Engineer: The target is a GIY-YIG nuclease family protein from Bacillota: MKFYRYLYVGDTVRNPGRVKWKLKHHAGVQVYVITLAPSPDQLEIFHSAYLKQKFYRYHPPIVVGIAASHNEAVEIVIKMTQECLKTLGNCDLKEFLKRKANKR

The starting nanobody, numbered sequentially along its chain, is: EVQLVESGGGLVQAGGSLRLSCAASGFTFSTIYSGWYRQAPGKQRVVVASIFSNGLIQYPDSVKGRFTISRDNAKNTVYLQMNSLKPEDTAVYYCAKLTVTYDSASMHWGQGTQVTVSS

This is the structural model for those sequences.
Amino acid sequence: MKFYRYLYVGDTVRNPGRVKWKLKHHAGVQVYVITLAPSPDQLEIFHSAYLKQKFYRYHPPIVVGIAASHNEAVEIVIKMTQECLKTLGNCDLKEFLKRKANKR
Amino acid sequence: EVQLVESGGGLVQAGGSLRLSCAASGFTFSTIYSGWYRQAPGKQRVVVASIFSNGLIQYPDSVKGRFTISRDNAKNTVYLQMNSLKPEDTAVYYCAKLTVTYDSASMHWGQGTQVTVSS
């Protein structure tokens, strides 16, 4: 799996570097991940336990956020959407994240 | 499936007011964002009002103080009160919602309603 360069991390997530390592190695960390979704959706939000599914071994997701709870993951999406509206004047979250990753 | 239906558009004189309504159907309760957008001929669709599930509201400077977004959760309806209308406000107005349904966040749009402000 890949992590977004400017990963959104929930305020209650402790030791994000260790969480990222555990996610990469399937070491049993319990968090919610926010990922880029296939079209037509923008994002997916799911518990890290779903990453054990065989599908994600063949189609590793791009993780854009991690949160300690579903509510915290939703708060991250709200924050991301507010930033997108300020920057682009729309809710094209995938385009916003792409441009943010390429900013100088 | 979420369906959005706008109403309240029409022709109005400059300085007048209109109230747009956006009724949602399809029984989604995980709406994290509702917004009003407008598109003038030959231009891109741009946001004119936003309301988030946590209560935050945003307006661009071009409409701030003139437009007010509100919602009635019991009716699944979002409103746009437009006051002191100017010819520059002439556009098709669209309602939009960002919903979280189980594992995904998806954007839904209405069909649009025409607002024409004559000088």
């Amino acid at each position: 799996m890949k992590f977004y360069r400017y990963l959104y991390v929930g305020d209650t997530v402790r030791n994000p570097g260790r969480v990222k390592w555990k996610l990469k190695h399937h070491a049993g960390v319990q968090v919610y991940v926010i990922t880029l979704a296939p079209s037509p959706d923008q994002l997916e939000i799911f518990h890290s336990a779903y990453l054990k599914q065989k599908f994600y071994r063949y189609h590793p997701p791009i993780v854009v956020g991690i949160a300690a709870s579903h509510n915290e993951a939703v708060e991250i999406v709200i924050k991301m959407t507010q930033e997108c509206l300020k920057t682009l004047g729309n809710c094209d979250l995938k385009e916003f994240l792409k441009r943010k990753a390429n900013k100088r | 499936e979420v369906q959005l239906v706008e109403s309240g558009g029409g022709l109005v004189q400059a300085g007048g007011s209109l109230r747009l309504s956006c009724a949602a159907s399809g029984f989604t309760f995980s709406t994290i964002y509702s917004g009003w957008y407008r598109q003038a001929p030959g231009k891109q669709r741009v946001v004119v009002a936003s309301i988030f599930s946590n209560g935050l509201i945003q307006y661009p400077d071009s409409v701030k103080g003139r437009f007010t977004i509100s919602r009635d959760n019991a009716k699944n309806t979002v409103y746009l009160q437009m006051n002191s209308l100017k010819p520059e406000d002439t556009a098709v107005y669209y309602c939009a919602k960002l919903t979280v349904t189980y594992d995904s966040a998806s954007m839904h749009w209405g069909q649009g309603t025409q607002v024409t402000v004559s000088s």

Analyst: Every structure and outcome here is computed rather than measured.

Engineer: What does M107L, in the binder's CDR3, do?

Analyst: Predicted affinity rises, and this becomes the running best. Leucine rests against target Cys91 as methionine did, while binder Val47 loses a backbone hydrogen bond to target Gly89. These contacts don't explain the gain.

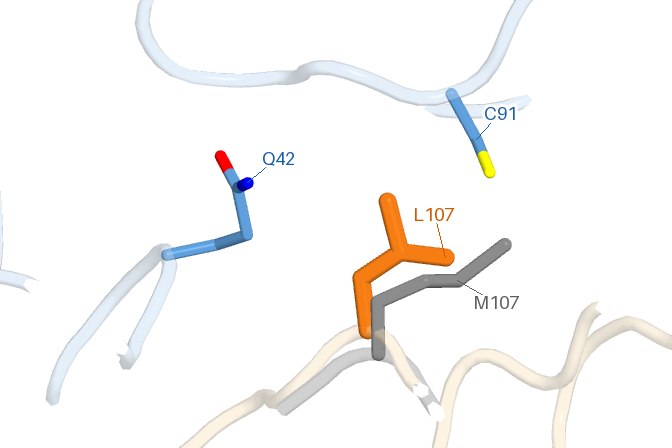
M107L, with the old side chain gray, the new one orange, and target Gln42 and Cys91 blue. Each close-up shows one of several predicted models, with close polar atoms joined by dashes; some don't hold up in repeat predictions, and the text doesn't count them.

Engineer: How does L98S, also in CDR3, compare with that design?

Analyst: It is a poorer predicted binder, so leucine stays. Leucine lies against Thr81 on a target helix, whereas serine makes no lasting contact. It is probably too short and polar to fill that space.

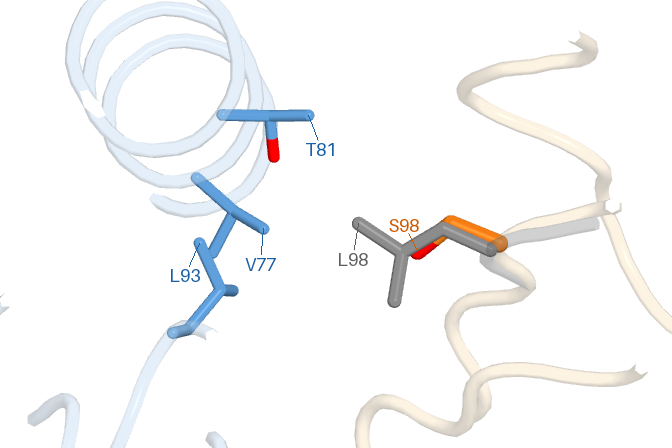
L98S beside target Val77, Thr81 and Leu93.

Engineer: What about S104T and A105S together, further along that loop?

Analyst: The calculation disfavors the pair, and both are dropped. Binder Thr104 settles against target Asp41, which serine only grazed. Binder Ser105 keeps alanine's backbone hydrogen bonds with target Gln42 and Leu43 and adds a bond to the Leu43 backbone. Burying a hydroxyl may cost more than that bond repays, but neither replacement is isolated.

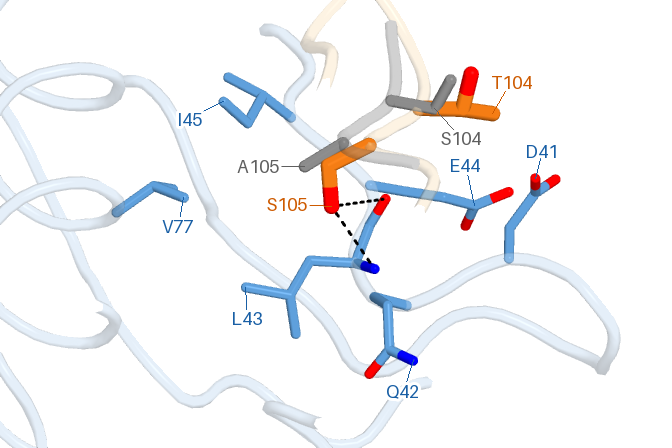
S104T and A105S with target Asp41 through Ile45 and Val77.

Engineer: And L98I in CDR3?

Analyst: Predicted affinity rises sharply, giving a new running best. Isoleucine keeps leucine's contact with target Thr81 and also reaches Leu93, so its branching seems to fit this patch better. Elsewhere, binder Tyr37 now meets target Cys91, and binder Tyr102 hydrogen-bonds to target Tyr32 and leans on His70.

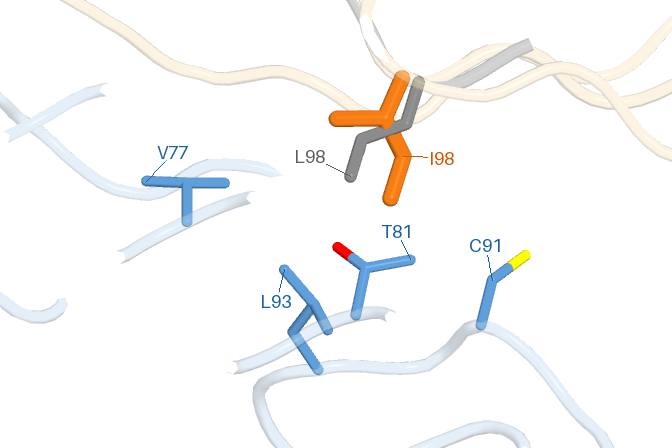
L98I among target Val77, Thr81, Cys91 and Leu93.

Engineer: The next step combines L56Y in CDR2 with Y102D in CDR3. What happens?

Analyst: The design is much less likely to bind, by the model, and is set aside. Either residue at binder position 56 only brushes target Gln82. Binder Asp102 retains a backbone hydrogen bond to target His70 but loses tyrosine's packing there and its bond to target Tyr32. Losing the ring plausibly hurts, though L56Y may contribute.

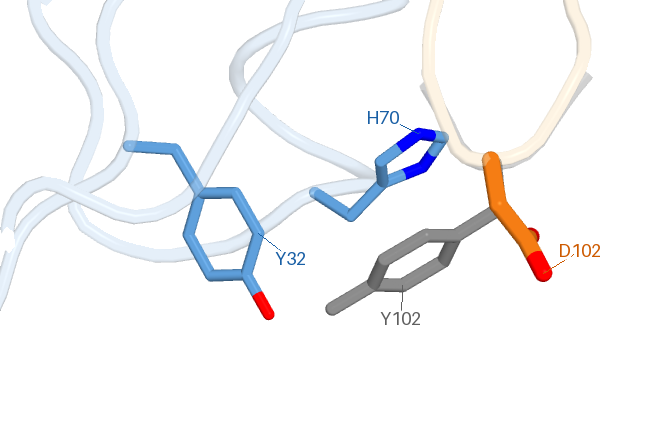
Y102D near target Tyr32 and His70.

Engineer: What comes of S50V in CDR2?

Analyst: It is predicted to be very damaging, so serine remains. Valine presses on target Leu85, which serine scarcely reached, but binder Tyr102 loses its bond to target Tyr32 and its packing against His70. The added bulk may shift how the binder sits.

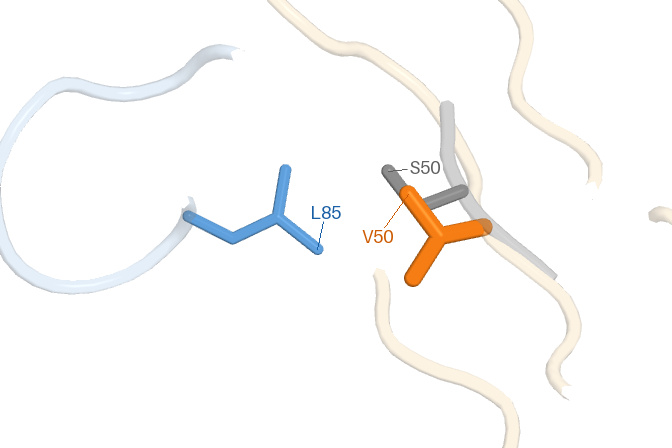
S50V next to target Leu85.

Engineer: How about S104G in CDR3?

Analyst: Predicted affinity is about the same, and the running best stands. Serine lay against target Gln42, while glycine only skims Leu43 through Ile45. Binder Ala105 gains contact with target Leu43 as binder Tyr102 loses its bond to target Tyr32, so the changes may cancel.

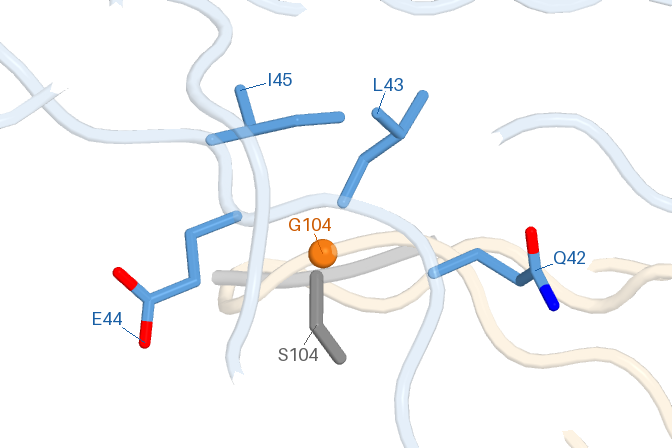
S104G along target Gln42 through Ile45.

Engineer: What does L56S do in CDR2?

Analyst: Predicted affinity falls, so leucine is retained. Both side chains hardly reach target Gln82, which offers no local explanation, although binder Trp109 loses contact with target Cys91.

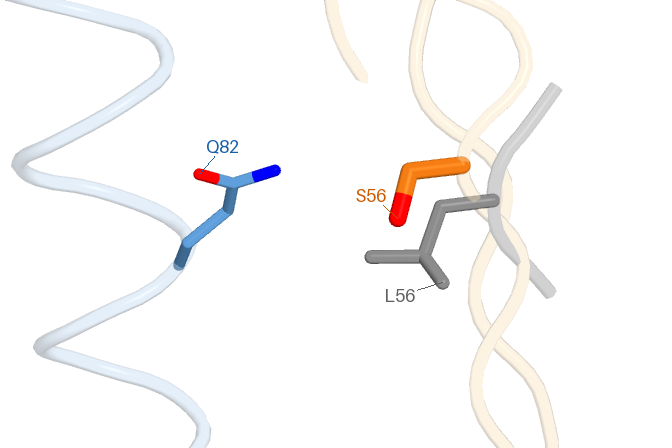
L56S beside target Gln82.

Engineer: And Y33F in CDR1 with S106K in CDR3?

Analyst: The calculation strongly disfavors them, and neither is kept. Binder Tyr33 sat against target Thr81, Leu85 and Cys91, while binder Ser106 grazed target Asp41 and Gln42. The new complex cannot be placed reliably, so the lost hydroxyl, the long charged lysine or both could be responsible.

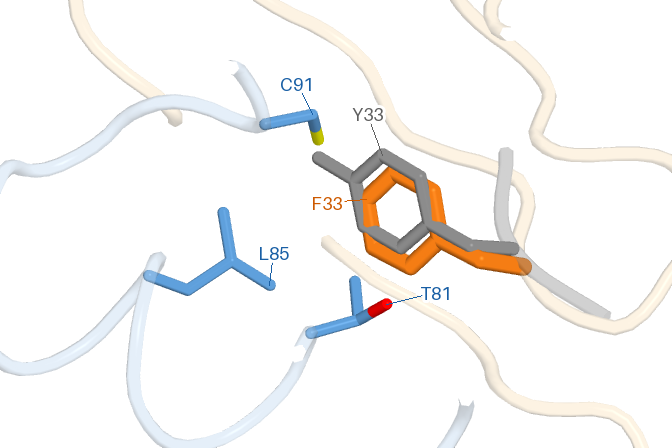
Y33F with target Thr81, Leu85 and Cys91.

Engineer: What happens with L107S in CDR3?

Analyst: It is predicted to be tolerated, with no gain, so leucine stays. Serine gives up contact with target Cys91 but preserves the backbone hydrogen bond to target Asp41. Binder Ile98 picks up Cys91 as binder Tyr37 releases it. A large side chain seems dispensable here.

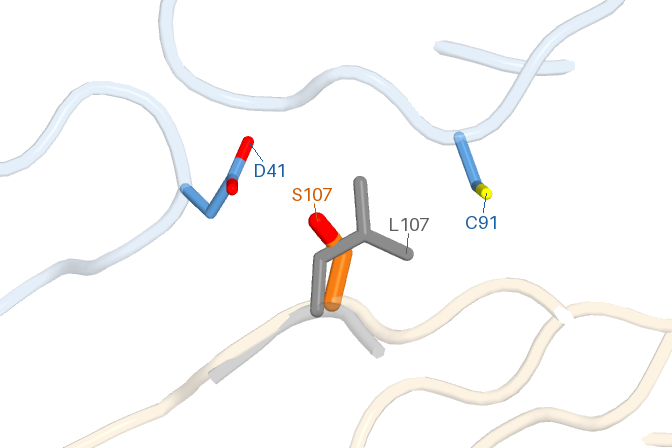
L107S near target Asp41 and Cys91.

Engineer: How does A105M fare in the same loop?

Analyst: It makes a poorer predicted binder and is discarded. Alanine bonds through its backbone to target Leu43 and touches Val77. Methionine adds a backbone bond to target Gln42 and packing against Leu43 and Ile45. However, contacts rearrange along the target helix, binder Ile98 leaves target Thr81, and binder Tyr102 loses its bond to target Tyr32. The larger side chain may displace its neighbors.

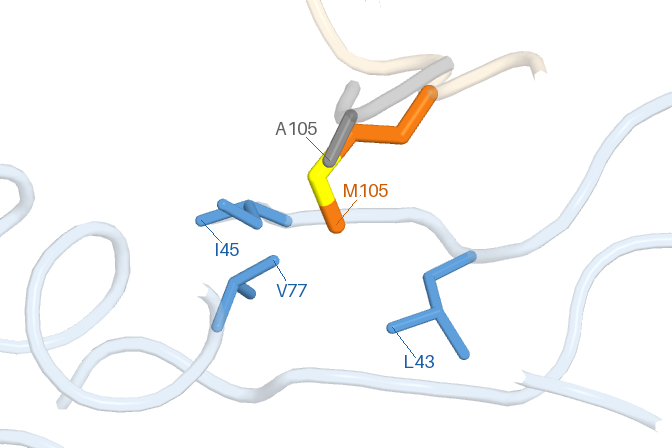
A105M among target Leu43, Ile45 and Val77.

Engineer: What about S53Y in CDR2?

Analyst: By the model, this design is less likely to bind, so serine remains. Serine lightly touched target Ile78, and tyrosine finds no stable partner. The ring apparently adds nothing useful, though so small a contact change explains little.

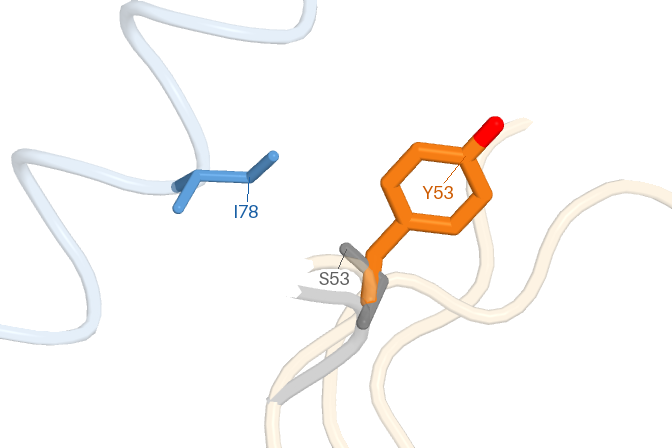
S53Y beside target Ile78.

Engineer: And I32M in CDR1 combined with S53A in CDR2?

Analyst: Predicted affinity falls steeply, and both are dropped. Methionine covers target Val77 and Ile78 as isoleucine did, while alanine loses serine's faint contact with Ile78. A flexible chain may suit this hydrophobic surface less than a branched one, but this step cannot separate the replacements.

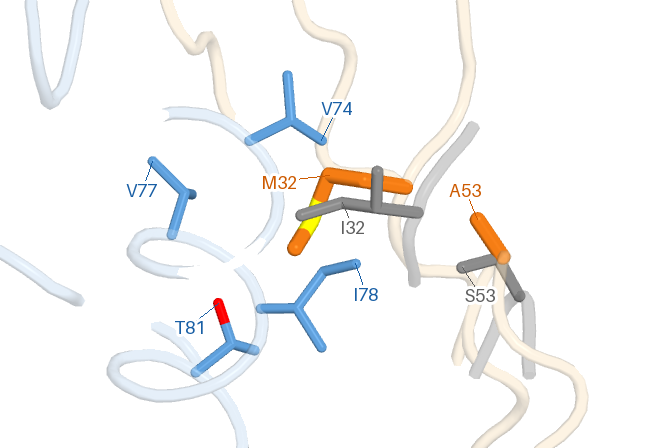
I32M and S53A with target Val74, Val77, Ile78 and Thr81.

Engineer: What does F52M do in CDR2?

Analyst: It gives a far poorer predicted binder and is not kept. Phenylalanine spans Thr81, Gln82 and Leu85 on the target helix, whereas methionine meets Ile78 and Thr81. Binder Trp109 also loses target Cys91. The broad, rigid ring probably covers this helix face better.

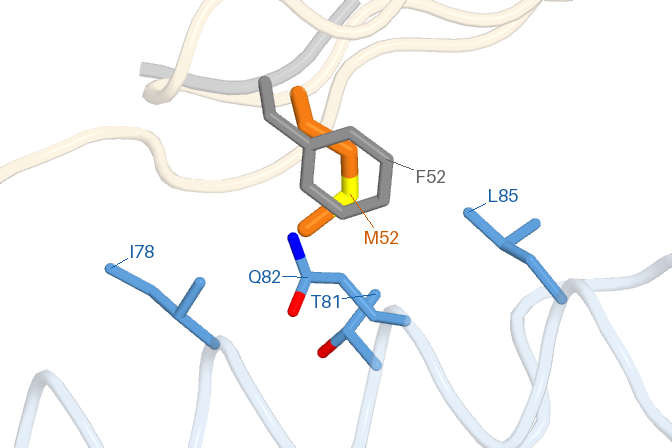
F52M against target Ile78, Thr81, Gln82 and Leu85.

Engineer: How do S30R in CDR1 and D103T in CDR3 fare together?

Analyst: The pair is predicted to be advantageous and joins the running best. Arginine just reaches target Asn71 and Val74, where serine had no lasting contact. Threonine keeps aspartate's backbone hydrogen bond with target Ile45. Binder Tyr102 gains packing against target Tyr32, and binder Ser104 a hydrogen bond to target Gln42. Removing a negative charge near target Glu44 might help, but neither replacement can be credited alone.

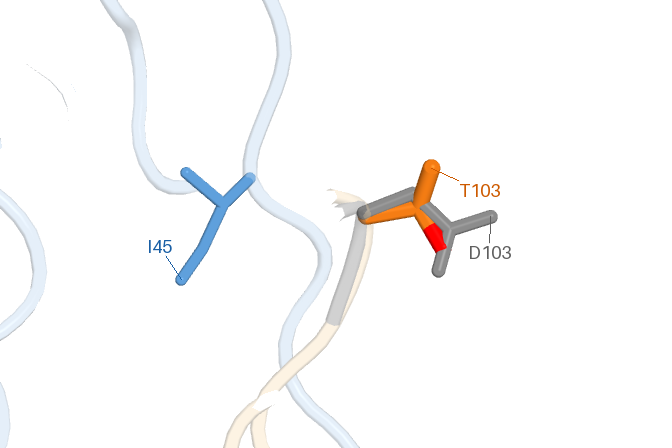
D103T beside target Ile45.

Engineer: From there, what about V100N in CDR3?

Analyst: The calculation heavily disfavors it, so valine stays. Valine grazes target Ile45, His70 and Val74, and asparagine only the latter two. Binder Thr101 loses its backbone bond to target His70 and binder Tyr102 its packing against target Tyr32, although binder Ile32 gains target Val74. A nonpolar side chain here may help position the loop.

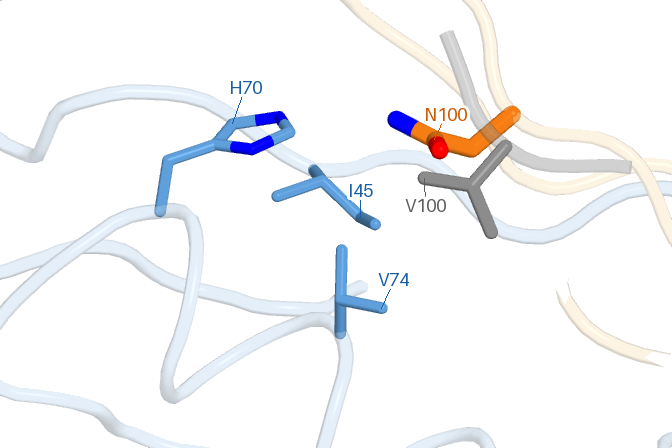
V100N among target Ile45, His70 and Val74.

Engineer: And F52S in CDR2?

Analyst: Predicted affinity falls sharply, and phenylalanine is retained. Serine holds none of the ring's contacts with target Thr81, Gln82 and Leu85, and CDR3 loses contacts with target Tyr32, Gln42 and His70. As with methionine, this suggests that the aromatic surface matters.

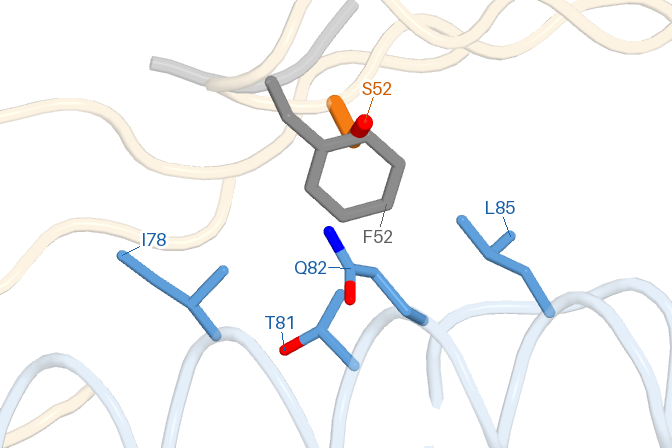
F52S with target Ile78, Thr81, Gln82 and Leu85.

Engineer: What comes of S106T in CDR3?

Analyst: The design is about as likely to bind, by the model, so the running best holds. Threonine hydrogen-bonds to target Gln42, which serine only brushed. Binder Ser104 loses its own bond to Gln42, and binder Tyr102 its packing against target Tyr32, so this looks like an even trade.

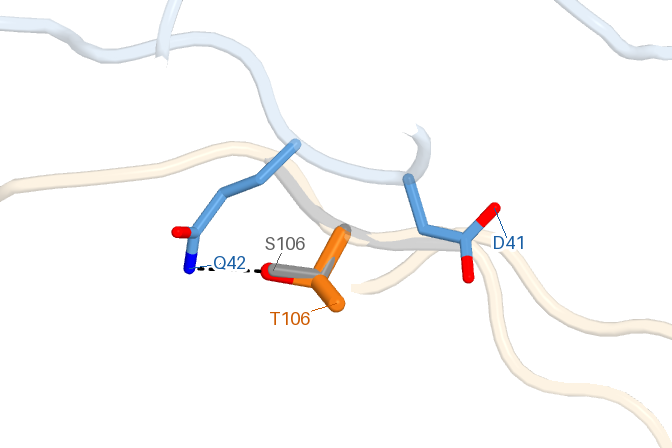
S106T near target Asp41 and Gln42.

Engineer: How about S104V in that loop?

Analyst: It is predicted to be tolerated but brings no advantage, and serine stays. Valine still lies against target Gln42 but lacks the hydroxyl to bond with it. Binder Thr101 also loses its bond to target His70, and binder Tyr102 its packing against target Tyr32. Those losses alone therefore seem insufficient to explain V100N or F52S.

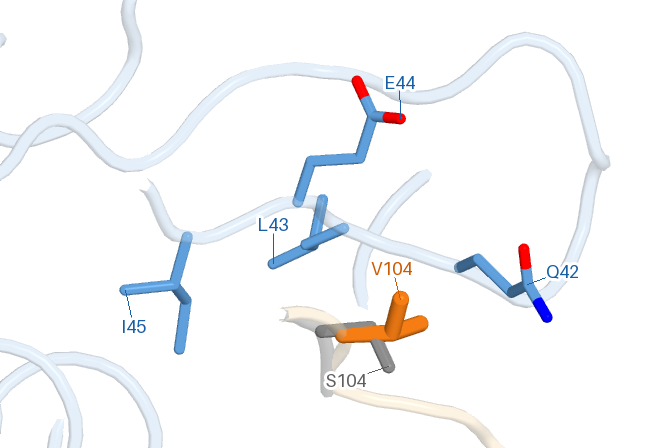
S104V along target Gln42 through Ile45.

Engineer: Which design is best overall?

Analyst: The one carrying S30R, L98I, D103T and M107L is a far better predicted binder than the start, with a confidently modelled interface: EVQLVESGGGLVQAGGSLRLSCAASGFTFRTIYSGWYRQAPGKQRVVVASIFSNGLIQYPDSVKGRFTISRDNAKNTVYLQMNSLKPEDTAVYYCAKITVTYTSASLHWGQGTQVTVSS

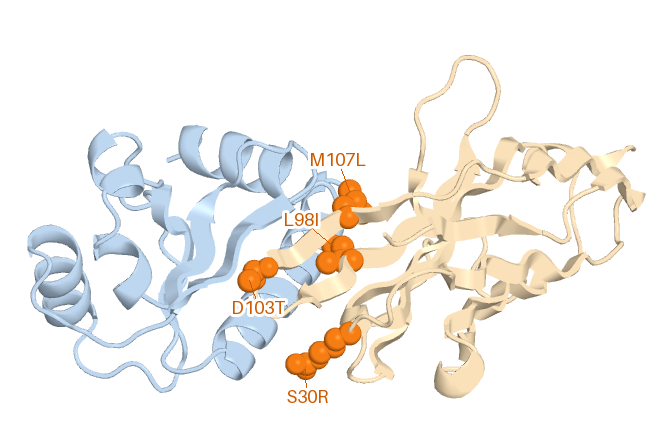
The whole final complex, with the target pale blue, the binder pale orange and side chains that differ from the start as orange spheres.

Engineer: What does this target want from a binder?

Analyst: The predictions favor well-fitted hydrophobic cover over the target's helix from Val77 to Leu85 and its nearby Cys91 and Leu93. The binder supplies branched Ile32 and Ile98 and aromatic Tyr33 and Phe52, supported by framework Tyr37, Val47 and Trp109. The evidence is clearest for isoleucine at 98 and phenylalanine at 52.

They also favor a CDR3 whose positions 103, 105 and 107 pair through the backbone with target Ile45, Leu43 and Asp41, with binder Tyr102 meeting target Tyr32 and His70. The binder does best with small alanine at 105 and nonpolar valine at 100, while 104, 106 and 107 tolerate some variation.

The calculation disfavors added bulk at binder positions 50, 53 and 105, and the polar replacements tried at 52, 56, 98 and 100. Extra local contacts need not raise predicted affinity when others are lost across the interface.